Side-chain swaps in a minibinder against an ArsR-type helix-turn-helix protein

The target is an HTH arsR-type domain-containing protein from Micrococcales.

Target sequence: MSHTADLEAAAHLFRALSSSSRLGLLRLLREGAATVTQLAERSGLSQPLVSQHLRTLREAGLVNFTRTGRETHYSLADPHVAQLLDTVLAHVVEDRRCPA

Starting binder sequence: SEEEREELESRIEILEDQIKDAREVIAVAKAFIREFEREAKQPGVSPERREFLKELVKVLKELLKELREELREAKEKLEAAEEALS

Structure prediction before any mutation:
Amino acid sequence: MSHTADLEAAAHLFRALSSSSRLGLLRLLREGAATVTQLAERSGLSQPLVSQHLRTLREAGLVNFTRTGRETHYSLADPHVAQLLDTVLAHVVEDRRCPA
Amino acid sequence: SEEEREELESRIEILEDQIKDAREVIAVAKAFIREFEREAKQPGVSPERREFLKELVKVLKELLKELREELREAKEKLEAAEEALS
Repeated sequence: MSHTADLEAAAHLFRALSSSSRLGLLRLLREGAATVTQLAERSGLSQPLVSQHLRTLREAGLVNFTRTGRETHYSLADPHVAQLLDTVLAHVVEDRRCPA
Repeated sequence: SEEEREELESRIEILEDQIKDAREVIAVAKAFIREFEREAKQPGVSPERREFLKELVKVLKELLKELREELREAKEKLEAAEEALS
């Protein structure tokens, strides 16, 4: 993969993780797979907003989904996403300093 | 109609979220640019690390430009949607 393509992918990941709403959804998915309805109820966001954020997260490779009948269940893409999330949240809790 | 009103209200909600999202990403990107530029100036940083940091800063500055345009466009659309609702 070219150097430019690596940086472009990093920019997409950076954007996906730089939103409080998307971080909140990732935290909920860390607890288990969920539908848009369940995520909306738990997050307080409307279903259209949740769906839009989940698309951004899926495009960044952070979530996957499966269909069960008429419902779509979203989950973290793999265990490394949970580890990444813990790292990001730890930096936010440490007084808004950005990592160097 | 009620259906048209509900569609506008949903569109307004989405636009407000897009504006909030862009502002959050812009703030984080600016903070990282500041820290990366500071690190790139440190004595003892390797030439390879310095060049990598400069390229990251370039990518983040390009993202900032894109986000500022998205923010401007979302604000214009929000104003139009709010006027249509009134």

All structures and effects described here come from computational prediction, not from measurement.

The first trial makes the binder swaps I14F, V28A, A31V and E35R, which together are predicted to destabilize the complex. In the starting design, which serves as the reference, V28 on the first helix rests against the target's F14 and S18, while I14 grazes its L49 and Q52. Alanine may leave a gap, but the variant cannot be placed reliably on the target, so the cause is uncertain.

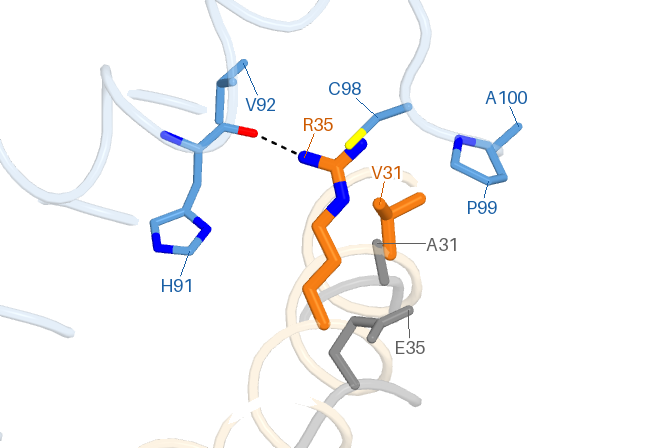
E35R and A31V near target H91, V92 and C98, with old side chains gray, new ones orange and target residues blue. These views use one predicted model apiece and draw its polar contacts as dashes; only those that persist from model to model count as bonds in the text.

The second trial combines V28L, A31F, E55K and L67A, and is expected to reduce affinity. Binder E55, on the second helix, hydrogen-bonds to target H3, a bond that lysine may not keep, and leucine adds bulk beside target F14. No dependable binding geometry emerges to test either idea.

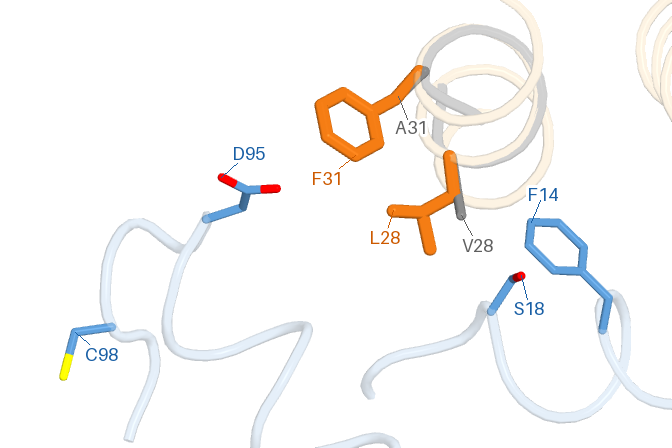
V28L and A31F with target F14, S18, D95 and C98.

V28I alone, in the third trial, is predicted to destabilize the complex. Isoleucine adds only one carbon where valine meets target F14 and S18, yet the binder's position becomes uncertain. This spot may have little room for a larger hydrocarbon.

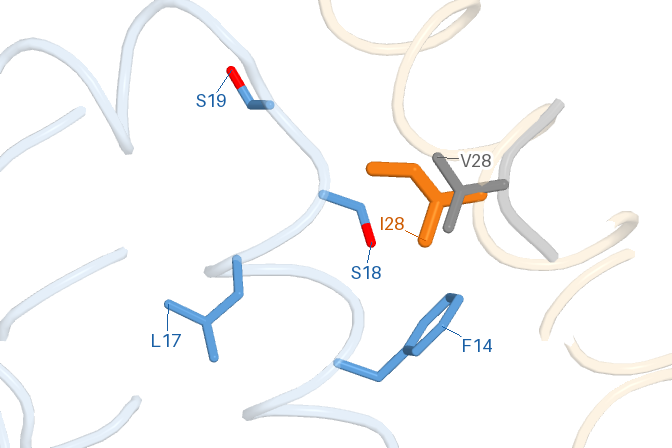
V28I, laid onto the reference pose, beside target F14, S18 and S19.

The fourth trial, with E13H, E24Y and L56W, is expected to reduce affinity sharply. In the reference, binder E13 hydrogen-bonds to target S46 and lies against L49, while binder E24 bonds to the side chain and backbone of target S20. Aromatic rings may be poor substitutes for these carboxylates, though the variant's own contacts remain unresolved.

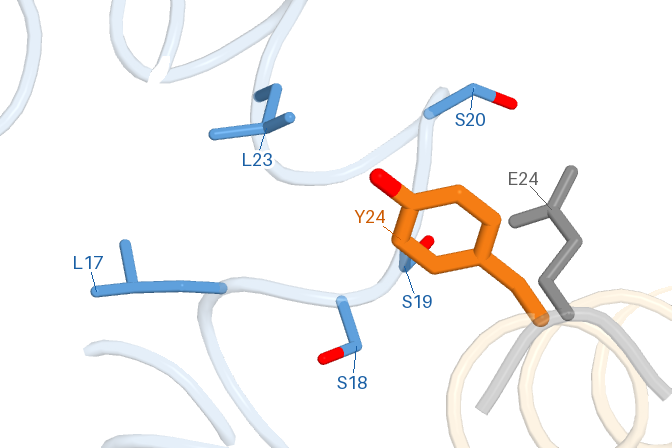
E24Y, superposed on the reference pose, near target S18, S19 and S20.

For D21E, F32R, F36L and E70L, the fifth trial predicts strong destabilization. Binder D21 normally engages target S19 and R22, F32 lies against target F14, and E70 forms a salt bridge with target R15. Placing a charge against an aromatic ring and removing an ion pair could both be costly, but no credible docked structure is available to confirm this.

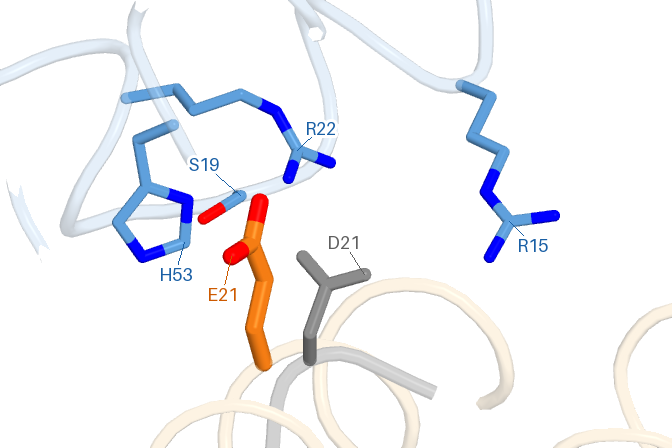
D21E, placed on the reference pose, among target R15, S19, R22 and H53.

In the sixth trial, E55T, E66P and E70Q are expected to reduce affinity greatly. Threonine may be too short to reach target H3, and glutamine lacks the charge that pairs with target R15. Proline could also kink the binder's second helix. With the binding mode undefined, these possibilities cannot be separated.

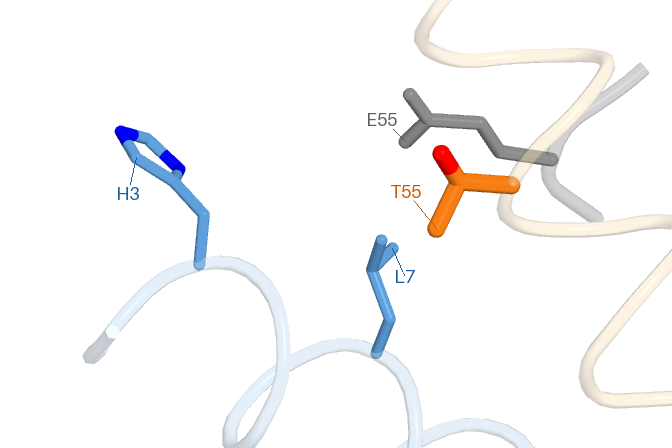
E55T beside target H3 and L7.

The seventh trial introduces D21N, A29L and F32M, and the complex is predicted to be strongly destabilized. Asparagine cannot keep the salt bridge to target R22, while the other swaps reshape the surface that binder A29 and F32 offer to target F14. Again, no trustworthy arrangement is found.

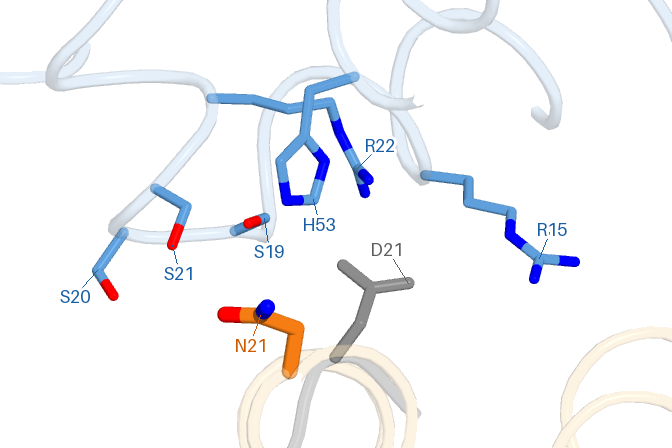
D21N, overlaid on the reference pose, near target R15, S19 and R22.

E13K, A31G, R49K and E55Q make up the eighth trial and are expected to reduce affinity substantially. Binder positions 31 and 49 have no lasting target contact, although glycine can weaken a helix. The other swaps replace the acids that bond to target S46 and H3, which may matter, but the variant's placement is too uncertain to tell.

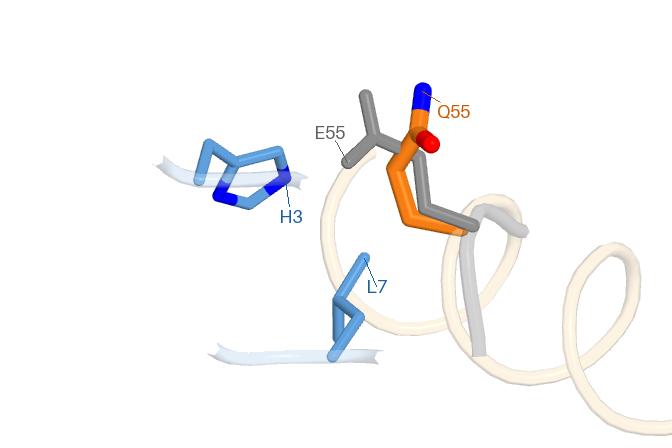
E55Q, set onto the reference pose, beside target H3 and L7.

The ninth trial makes the single swap E35K, which is predicted to stabilize the complex. Neither glutamate nor lysine touches the target consistently here, so the contacts do not explain the gain, though a longer-range effect of reversing the charge is possible. This variant becomes the reference.

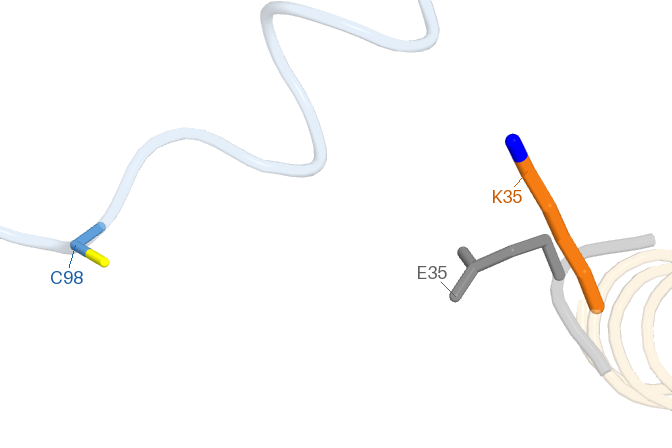
E35K near target C98.

With I14N, F32L and L56K, the tenth trial is expected to reduce affinity markedly. Binder I14 brushes target L49 and Q52, F32 meets target F14, and L56 just reaches target L7. Each swap shrinks a nonpolar side chain or makes it polar, plausibly eroding hydrophobic contact, and the binder no longer docks convincingly.

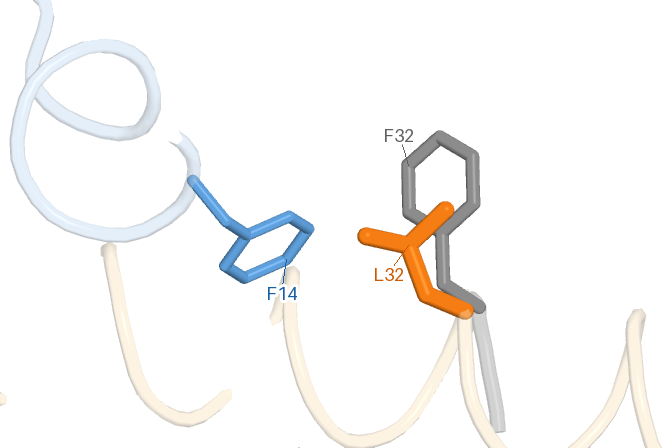
F32L, laid onto the reference pose, next to target F14.

The eleventh trial brings together I14L, V28N and K58E, and is expected to enhance affinity. Binder L14 settles against target L49, which isoleucine only skimmed. N28 preserves valine's contact with target F14 and S18 and adds a hydrogen bond to S18, suggesting that a compact amide suits this partly polar spot. Position 58 stays clear of the target. The individual contributions are unknown, and all three swaps enter the reference.

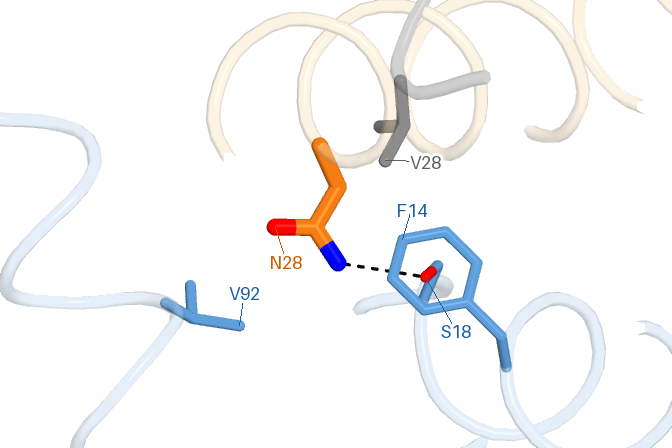
V28N with target F14, S18 and V92.

In the twelfth trial, S10I, L67E and R72K are predicted to stabilize the complex. Binder I10 reaches target P48, giving the proline ring a nonpolar partner that serine did not provide. E67 lies along target R15 and forms a salt bridge with it, where leucine made only glancing contact, and K72 makes no steady contact. Elsewhere on the binder, E70 gives up its bridge to R15, D21 gains one, and K35 hydrogen-bonds to target H91. Better packing and rearranged ion pairs may both contribute, and the three swaps are carried forward.

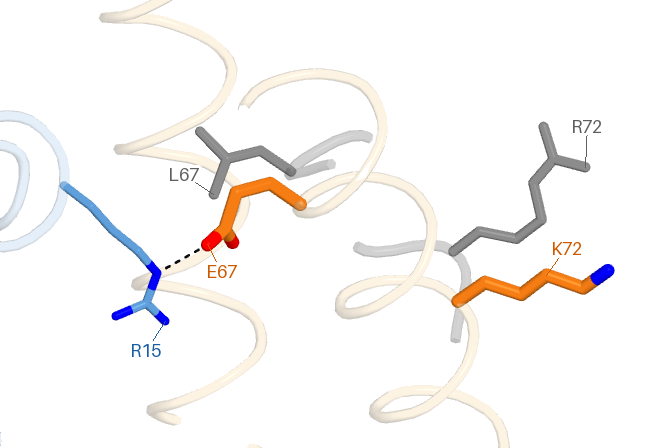
L67E and R72K, with target R15.

The thirteenth trial restores earlier residues through L14I, N28V, E58K and E67L, and is expected to reduce affinity. Binder position 14 withdraws from target P48 and L49, and valine loses the hydrogen bond to target S18. The salt bridges from binder positions 67 and 21 to target R15 disappear, although E70 regains its own. Binder K35 also lets go of target H91, and L63 of R15. These losses support the restored positions' importance as a group.

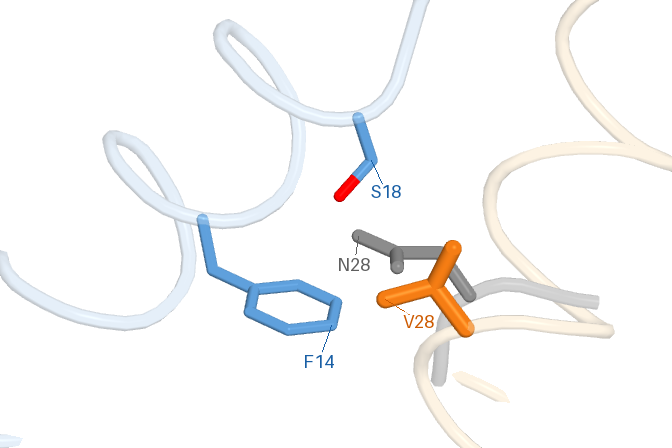
N28V beside target F14 and S18.

D17N, K20R, K35R and L60F, in the fourteenth trial, are predicted to destabilize the complex. Binder N17 still touches target L49 but lacks aspartate's hydrogen bond to H53. The new arginines keep neither lysine's bond, to target S20 and H91 respectively, and binder D21 loses its bridge to target R15. Since F60 retains the contact with target F14, the lost polar interactions are the likelier explanation.

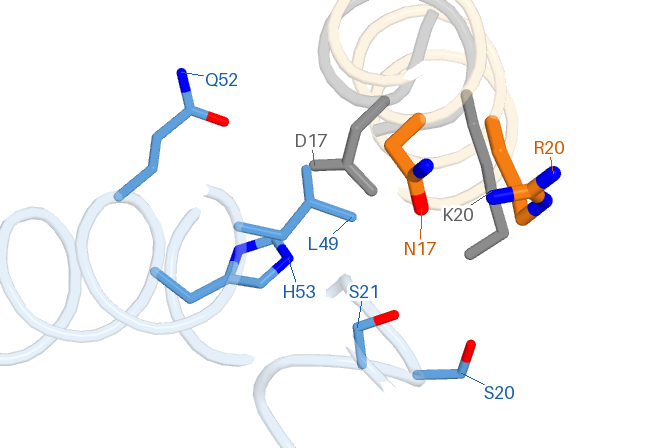
D17N and K20R near target S20, L49 and H53.

The fifteenth trial, E82R, is expected to leave affinity essentially unchanged. This position lies near the end of the binder's second helix, and neither side chain engages the target. The reference keeps its glutamate.

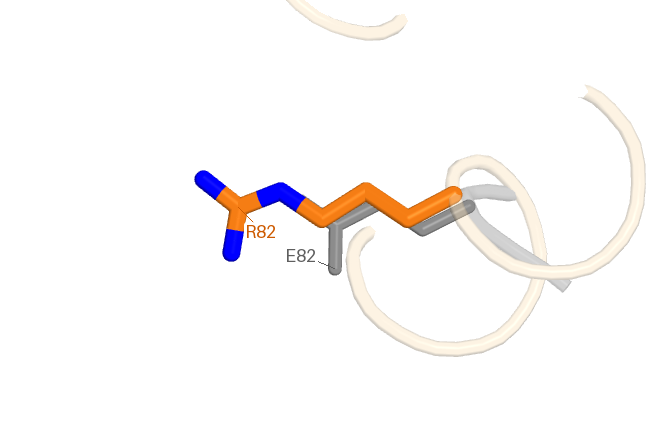
E82R, with no target residue close enough to be drawn.

For the sixteenth trial, E13Y, D17L and N28I are predicted to destabilize the complex severely. The original binder residues hydrogen-bond to target S46, H53 and S18, respectively. Leucine and isoleucine side chains cannot make such bonds, and tyrosine has a very different shape from glutamate. The variant's orientation is unresolved, but the result agrees with the earlier cost of isoleucine at position 28.

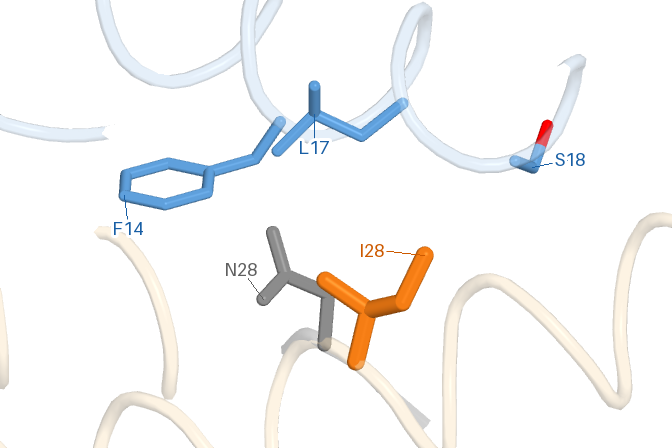
N28I with target F14, L17 and S18.

L14N, the sole swap in the seventeenth trial, is expected to reduce affinity greatly. Binder L14 fits against target P48 and L49, whereas asparagine merely grazes S46. The effect spreads along the helix, as binder I10 loses target P48 and E13 loses both S46 and L49. Leucine therefore appears to anchor this end of the interface.

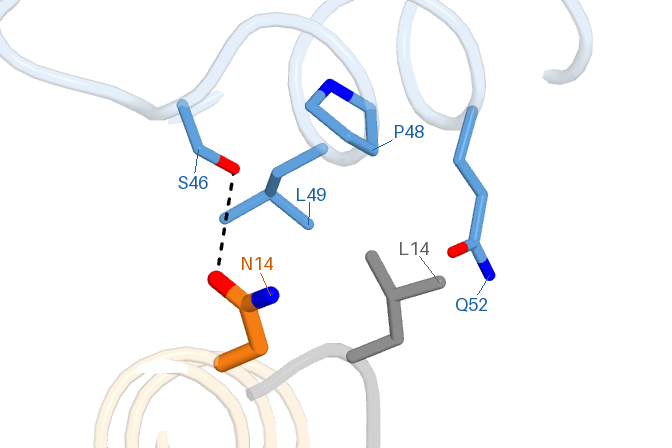
L14N among target S46, P48, L49 and Q52.

The eighteenth trial combines E9R, E51K, F52L and L64I, and is predicted to stabilize the complex. None of the new side chains holds a steady target contact, and the faint touch of binder F52 on target L7 is gone. The contacts leave this gain unexplained, though altered charge or helix packing could play a part. All four swaps are kept.

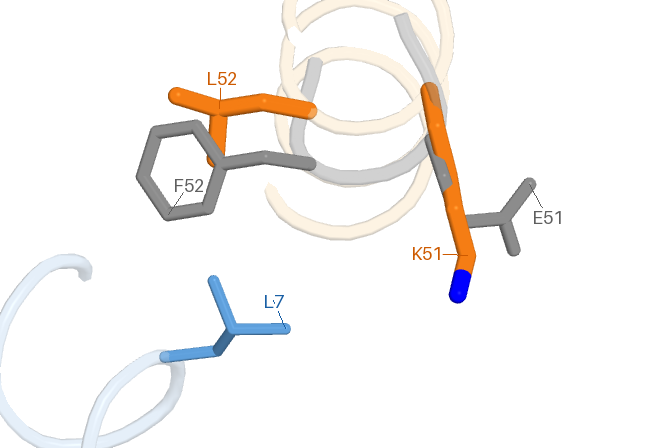
F52L and E51K near target L7.

This last variant is the best design overall, with a confidently modelled interface and much higher expected affinity than the start. It carries E9R, S10I, I14L, V28N, E35K, E51K, F52L, K58E, L64I, L67E and R72K.

Final binder sequence: SEEEREELRIRIELLEDQIKDAREVIANAKAFIRKFEREAKQPGVSPERRKLLKELVEVLKELIKEEREELKEAKEKLEAAEEALS

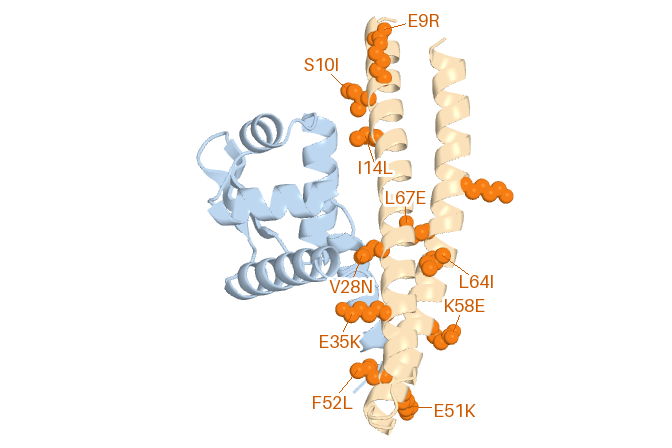
The final complex, with the target pale blue, the binder pale orange and side chains that differ from the start as orange spheres.

Against this target, the predictions favor two nonpolar patches joined by well-placed polar groups. Target P48 and L49 are covered by binder I10 and L14, and leucine at 14 has the clearest support from a single swap. Target F14 is surrounded by binder A29, F32, L60 and L63, with V25 nearby on target R15 and S18, and V59 on target L7 and A11. Binder position 28 appears to suit a compact asparagine that can touch F14 while bonding to S18.

The favored polar side chains are mostly acids: binder E13 for target S46, D17 for H53, D21 for R15 and R22, E24 for S20, E55 for H3 and E67 for R15. Binder K20 also bonds to target S20, and lysine is preferred to glutamate at binder position 35, despite having no steady contact in the final model. The predictions argue against asparagine at 14 and larger hydrocarbons at 28. Less firmly, because those swaps come in groups, they also discourage replacing the interface acids or F32, or putting proline within a helix.